# Fitting a minibinder to 5-hydroxyisourate hydrolase

The surface this binder covers is a stretch of beta strands on 5-hydroxyisourate hydrolase, from the immigrans group, together with neighboring loops and the end of the chain. It mixes hydrophobic side chains with polar ones. The binder is a helical protein of 94 residues.

Target sequence: MNTRKLSTHVLETSTGKAAPNIKVTVYRLDEIQEWKAIRPGQTNADGRCLLLDHGEFPNGIYKLTFHVGAYFAAKNQTTLYPAIDIIAECNENQNYHIPLLLSPYGYTTYRGT

Starting binder: SNLEKKAIIKLIEKMIGLVEKVDPKNIVPLLDEMIKETEKLLKKIKGPFAIKILNEVKGAHKVMIIISDEISKEDLVQLVKDKLIEYKEEVKNN

The two are predicted to dock like this:
Amino acid sequence: MNTRKLSTHVLETSTGKAAPNIKVTVYRLDEIQEWKAIRPGQTNADGRCLLLDHGEFPNGIYKLTFHVGAYFAAKNQTTLYPAIDIIAECNENQNYHIPLLLSPYGYTTYRGT
Amino acid sequence: SNLEKKAIIKLIEKMIGLVEKVDPKNIVPLLDEMIKETEKLLKKIKGPFAIKILNEVKGAHKVMIIISDEISKEDLVQLVKDKLIEYKEEVKNN
């Protein structure tokens, strides 16, 4: 009966545009303190990705892995980040929207709506 | 050049002051104004570092407009201010 969603939005601050085609892998921390991969995702043309949906999103600690290295490599740009991990505790009965504002040598994340 | 760095810092400090005083409901119009001011300075800048920084400032503000309906206006104001402070420090340290 829980209808909440986990989603993200990746935008590149250095260009002022969405960042499409970024692979995002979602993990949940299990009872023996190991990361269990749940499913892969990929940002669409608008830089958005629905990661977990109705019935897929129990309470817990999640890791979102943004595979940004390939994104910048395709643009012939050097980056500090082969990947960026964001760990979040998702225990409220509400949607979680966790965007990534991205540049080759810095990023910002926050909880959106 | 040193003159270009001073001009960029002056612009960023003006923007921070505006953001500190803005009513959060007006943050998006302010972002539009700040983009226009950044574009004005870009037309006068020749140095590769200065061009890079100003394009990053402009891009950040465009992104802030795109996300404006998926973040509270109060949180958006704080995010904009934090990014401006980061760019100011980057210019100072290079």

Every structure and outcome here is computed, and none has been measured in an experiment.

At the start, the binder's third helix lies across target L11, T13 and L101. The loop after it reaches target H9, R48, H97 and T113, while that loop and the fourth helix meet target Y110. Each mutant is built on the best design so far, called the reference, and compared with it. Replacements always refer to the binder.

1. With L79T, predicted engagement of the target wanes. The leucine, in the fourth helix, rests against target Y110, whereas threonine only grazes target T108. A shorter, more polar side chain probably cannot cover the aromatic ring as well.

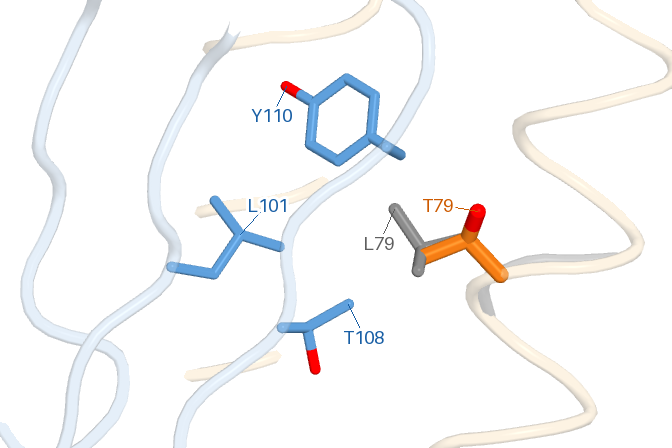
L79T near target L101, T108 and Y110, with the old side chain gray, the new one orange and target residues blue. The close-ups each come from a single predicted structure, whose polar contacts are dashed; a bond that most other predictions lack is treated as absent in the text.

2. Once E56M, I66N, E70Q and K83L are introduced, the modelled interaction weakens sharply, and no reliable pose emerges. In the reference, binder E56 touches target S14, I66 sits on target L11, and E70 forms a salt bridge with target R48. Losing that charge and putting a polar amide against leucine are plausible causes, but the four replacements cannot be separated.

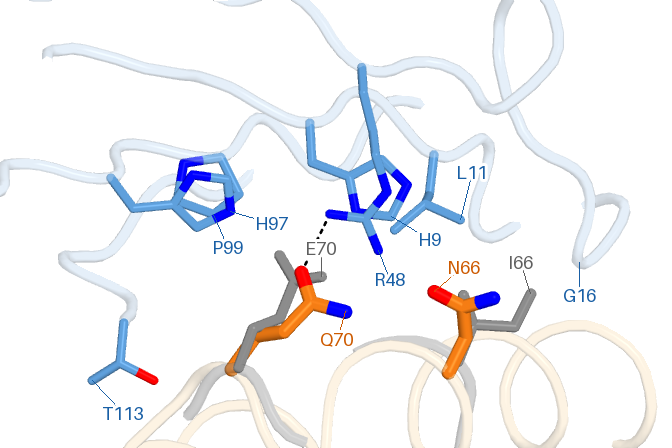
E70Q and I66N, with target H9, L11, R48, H97 and T113 among the residues shown.

3. With I45V, K46S, N55K and E90M adopted, the target is expected to be held more tightly. Positions 45 and 46, in a loop, and 90, in the fourth helix, make no lasting target contact, and K55 only brushes target T13 and S14. The gains lie elsewhere in the third helix: binder K52 settles on target Y105, and E56 packs against and hydrogen bonds to target T13. The effect looks indirect, and no single replacement can take the credit. This mutant becomes the reference.

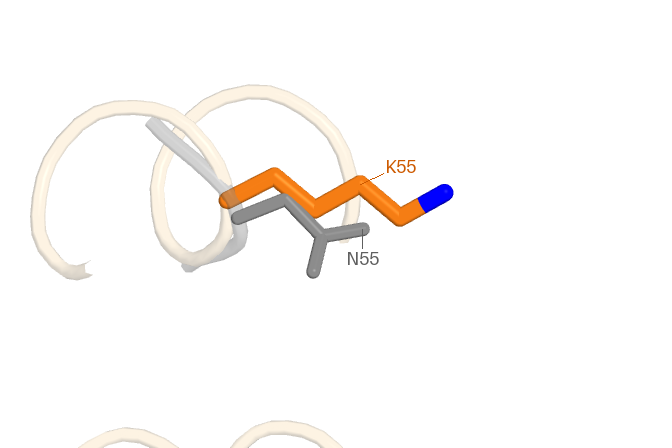
N55K, with no target residue close enough to draw.

4. Carrying E56Q, G59Q, D69N and E70K, the binder forms a far weaker predicted interaction than the reference does. The pose shifts: Q56 loses the hydrogen bonds to target T13 and S14, and binder A60 also leaves T13. K70 lies on target L11, abandoning H9, R48, H97 and T113. Lysine may be repelled by the arginine that glutamate paired with, though the other replacements could contribute.

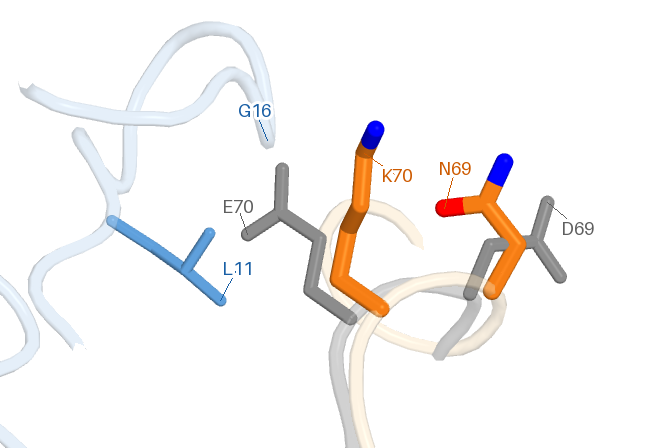
E70K and D69N near target L11 and G16, with the old binder laid onto the new pose.

5. E56S appears detrimental to predicted binding. Glutamate hydrogen bonds to target T13 and the backbone of S14, while serine, probably too short, hardly reaches either. Binder K52 and K62 also lose their contacts with target Y105 and G16.

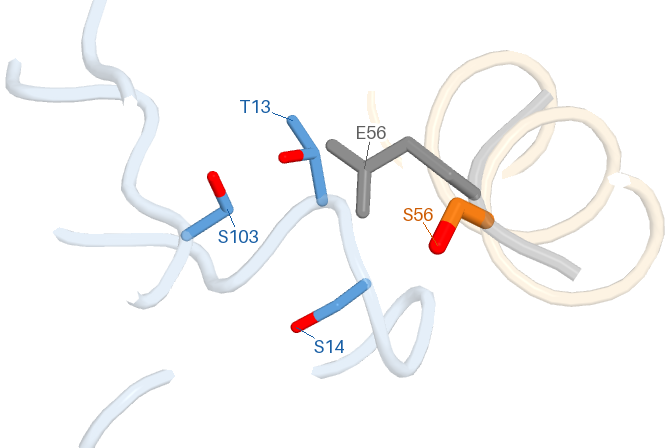
E56S beside target T13, S14 and S103.

6. With N26K, I53M, K55N and M64F, computed engagement is essentially unchanged. Positions 26 and 53 stay off the target, and position 55 remains at the fringe. F64, in the third helix, packs more fully on target L101 than methionine does, yet the set brings no net gain. The reference stands.

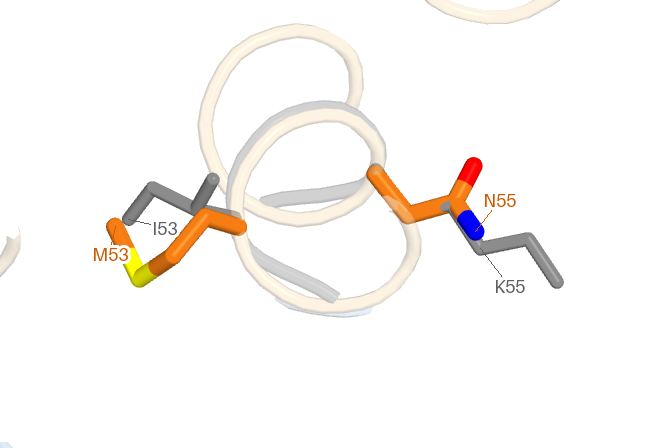
K55N and I53M, with no target residue close enough to draw.

7. Once E56R, V63T, I66L and I67V go in, the predicted interaction weakens greatly, leaving no dependable pose. Binder V63, I66 and I67 normally cluster on target L11, with V63 also reaching L101 and I67 reaching Y110. Adding a hydroxyl and reshaping this hydrophobic cluster may spoil its fit, but the charge reversal at 56 could matter as much.

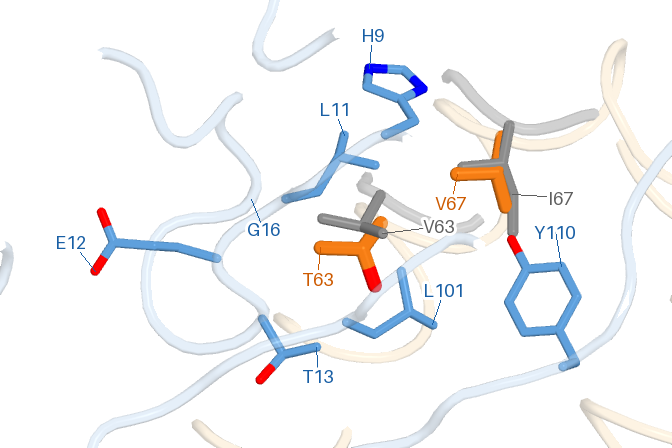
V63T and I67V among target residues including L11, T13, L101 and Y110.

8. With K52V, E56Y, V63Y and I71T, the target is expected to be held far more weakly, and the binder's placement becomes uncertain. These positions previously met target Y105, the T13 loop, L11 and Y110, respectively. Tyrosine may be too bulky for the space that V63 fills, although the other three changes cloud that reading.

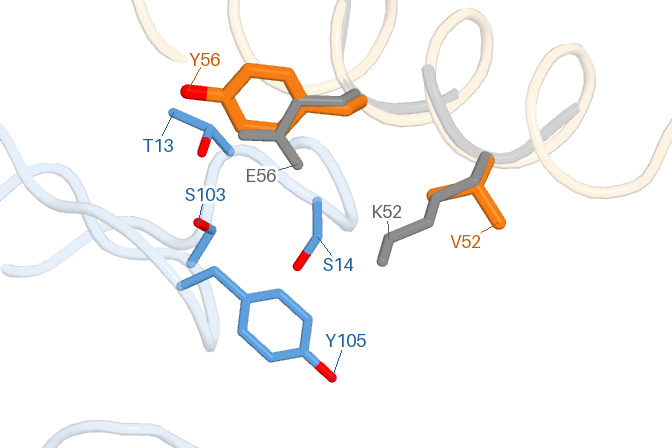
E56Y and K52V near target T13, S14, S103 and Y105, with the mutant laid onto the earlier pose.

9. Carrying A60R, the binder makes a much weaker modelled interaction than the reference. Arginine keeps alanine's packing and backbone hydrogen bond with target T13, and even adds a hydrogen bond to target T108. However, binder K83 loses its own bond to T108, and K52 leaves target Y105. The long, charged side chain may disturb more than it adds, so a new hydrogen bond is no guarantee of progress.

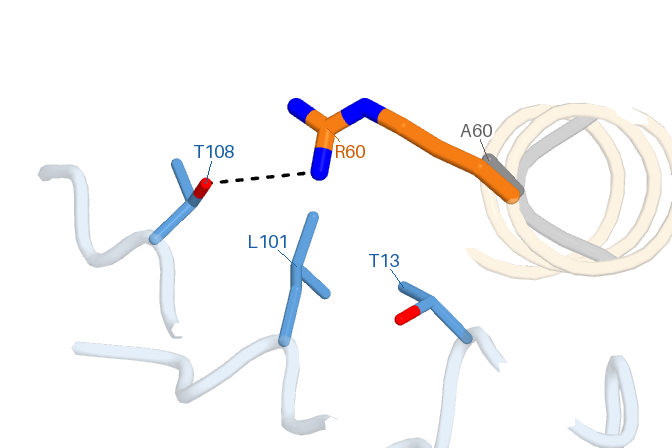
A60R with target T13, L101 and T108.

10. The combination A60Q, V63Q, I67F and E70T appears highly detrimental to predicted binding, and yields no trustworthy pose. It enlarges three third-helix side chains that sat against target T13, L11 and Y110, and removes the charge facing target R48. Crowding and the lost salt bridge are both possible explanations.

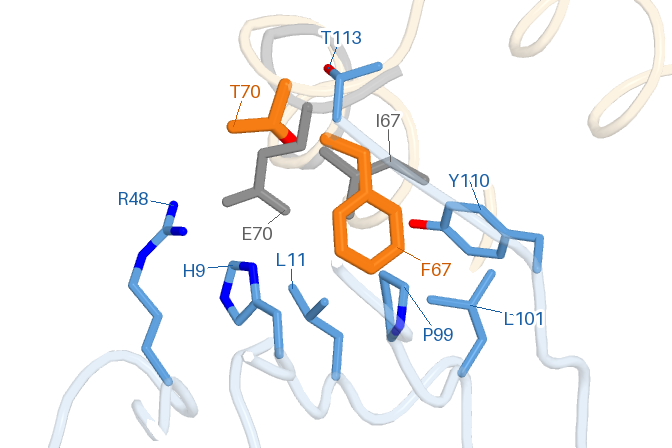
E70T and I67F near target L11, R48, Y110 and their neighbors, with the mutant laid onto the earlier pose.

11. With V77I, predicted engagement stays about the same. Neither side chain at this fourth-helix position makes steady contact with the target, so the extra carbon presumably has little to act on. The reference is kept.

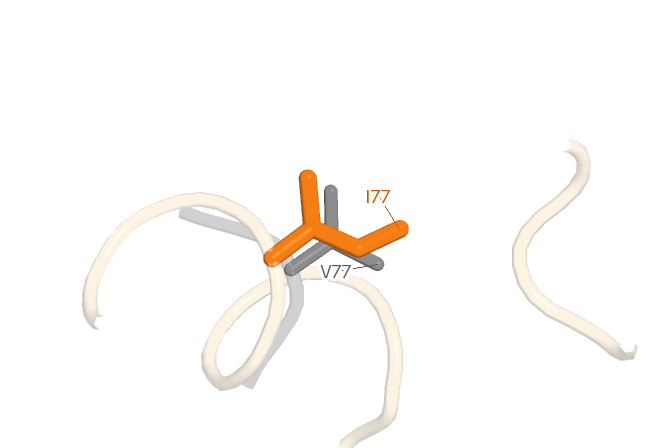
V77I, with no target residue close enough to draw.

12. Once K52L, D69E, E70P and K83M are introduced, the computed interaction weakens drastically, with no convincing pose. Proline lacks both the charge that pairs with target R48 and a backbone NH, and it may bend the loop away from target T113. Methionine also cannot reproduce the hydrogen bond from K83 to target T108. Which loss dominates is unresolved.

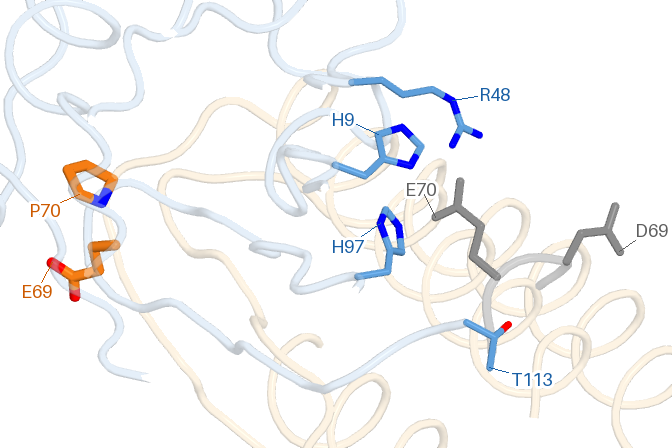
E70P and D69E near target H9, R48, H97 and T113, with the mutant laid onto the earlier pose.

13. With E70D adopted, the target is expected to be held more tightly. Aspartate keeps the salt bridge with target R48 and the hydrogen bonds with T113, while giving up those to target H9 and H97. Binder K83 gains packing on target T108. The histidine bonds thus seem dispensable, and the shorter acid may let the loop sit more comfortably. This mutant becomes the reference.

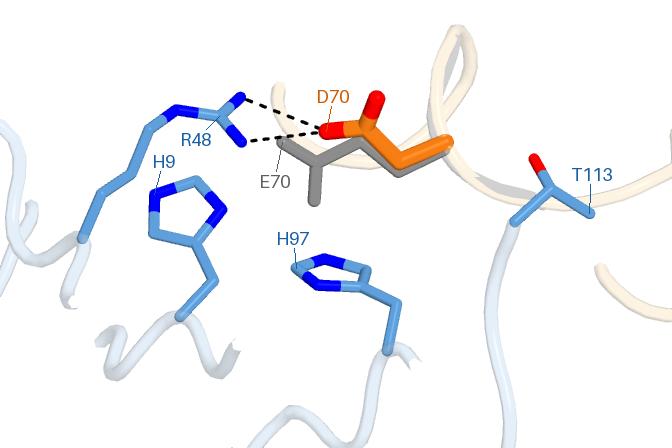
E70D with target H9, R48, H97 and T113.

14. Carrying I53M, the binder forms a far weaker predicted interaction than the reference. Neither residue holds a target contact, but nearby binder K52 leaves target Y105 and E56 lets go of target T13, while I67 gains contact with target L101. Position 53 may help seat this end of the third helix. The same replacement is tolerated in mutant 6, alongside other changes and with E70 present, so its cost seems to depend on context.

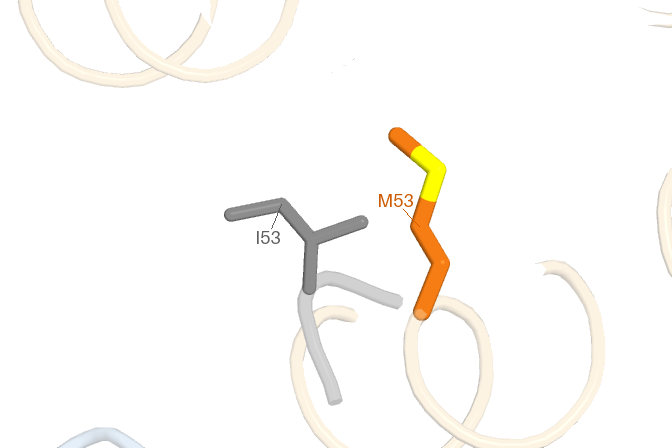
I53M, with no target residue close enough to draw.

15. A7E appears inconsequential for predicted binding. This first-helix position has no regular target contact before or after, which probably explains why the added charge passes unnoticed. Alanine stays.

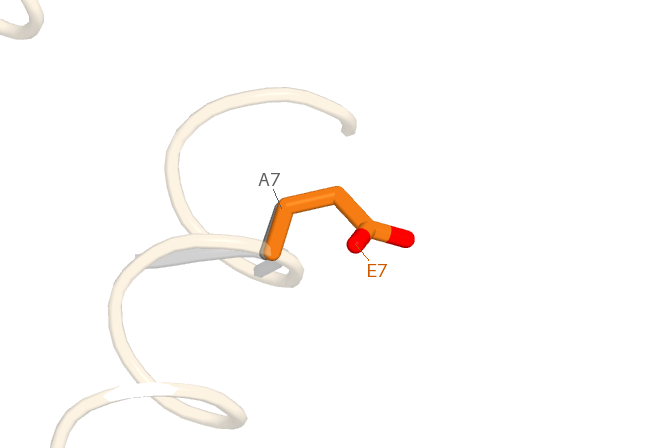
A7E, with no target residue close enough to draw.

16. With A60I, M64Y, I66V and I71W, modelled engagement falls steeply, and no pose is reliable. The original residues lie on target T13, L101, L11 and Y110, respectively. Three of the replacements add bulk, which may overfill the interface, but none is tested alone.

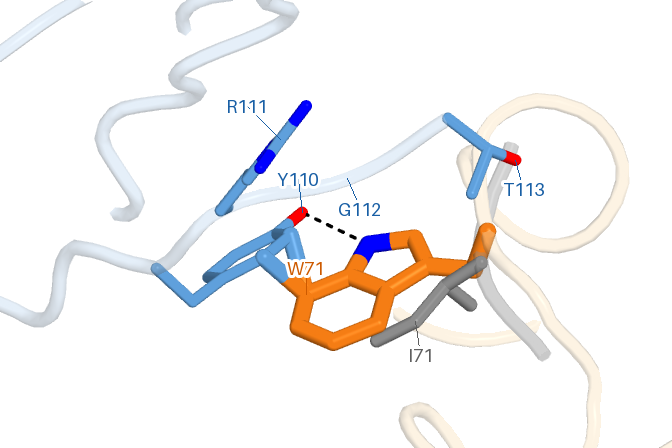
I71W beside target Y110, R111, G112 and T113.

17. Once I67M is introduced, the predicted interaction weakens. Isoleucine spans target L11 and Y110, whereas methionine keeps L11 and trades Y110 for L101. Binder V63 meanwhile loses target L101 and picks up K17. As with L79T, giving up contact with the tyrosine seems costly, and here hydrophobicity alone is not enough.

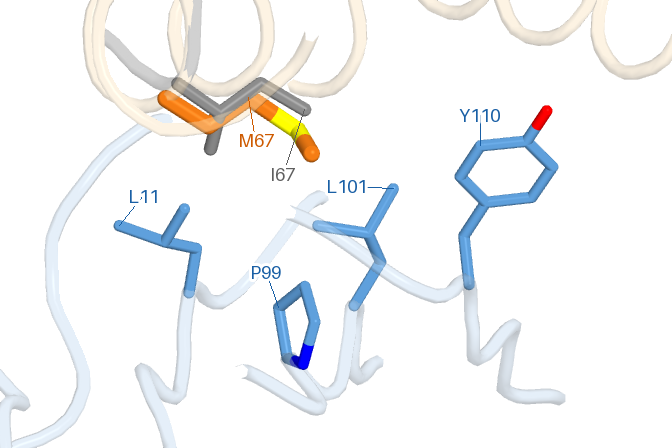
I67M among target L11, P99, L101 and Y110.

18. With M34L, the target is expected to be held about as tightly as before. This second-helix position makes no persistent target contact with either side chain, and the swap preserves its hydrophobic character. It is not carried forward.

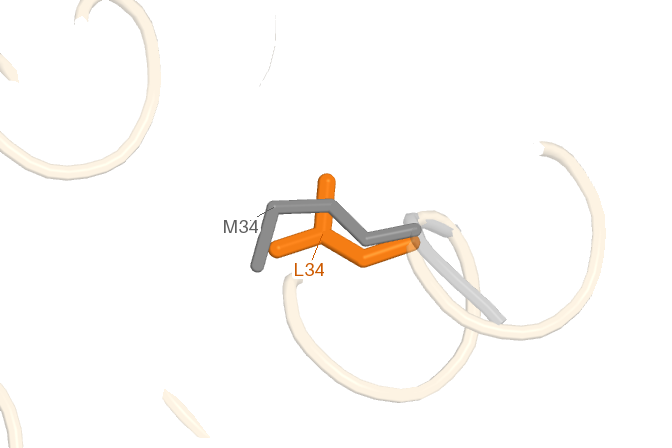
M34L, with no target residue close enough to draw.

The best design overall is mutant 13, which carries I45V, K46S, N55K, E70D and E90M. Its interface is modelled with confidence, and its predicted binding is far better than that of the starting design.

Final binder: SNLEKKAIIKLIEKMIGLVEKVDPKNIVPLLDEMIKETEKLLKKVSGPFAIKILKEVKGAHKVMIIISDDISKEDLVQLVKDKLIEYKEMVKNN

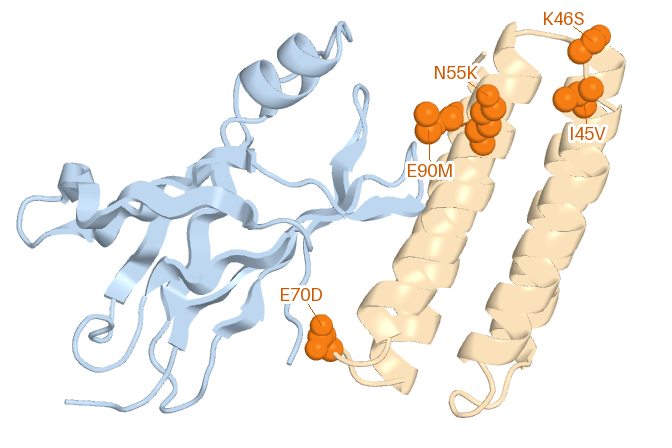
The whole final complex, with the target pale blue, the binder pale orange and side chains that differ from the start as orange spheres.

For this target, the predictions favor a closely fitted hydrophobic center. Binder V63, M64, I66 and I67 cover target L11 and L101, while I67, I71 and L79 meet target Y110. Isoleucine at 67 and leucine at 79 each outperform the single replacement tried, and the evidence for the other positions comes only from combined changes.

Around that center, the predictions favor a small residue at 60 against target T13, glutamate at 56 to reach the same loop, and an acid at 70 facing target R48, preferably aspartate. Binder K52 on target Y105 and K83 on target T108 complete the edges, and I53 is worth keeping although it makes no steady target contact. The models argue against a long, charged side chain at 60, shortening 56 to serine and surrendering contact with target Y110. Mutants that remove the acid at 70 or rework several central positions at once also fare poorly.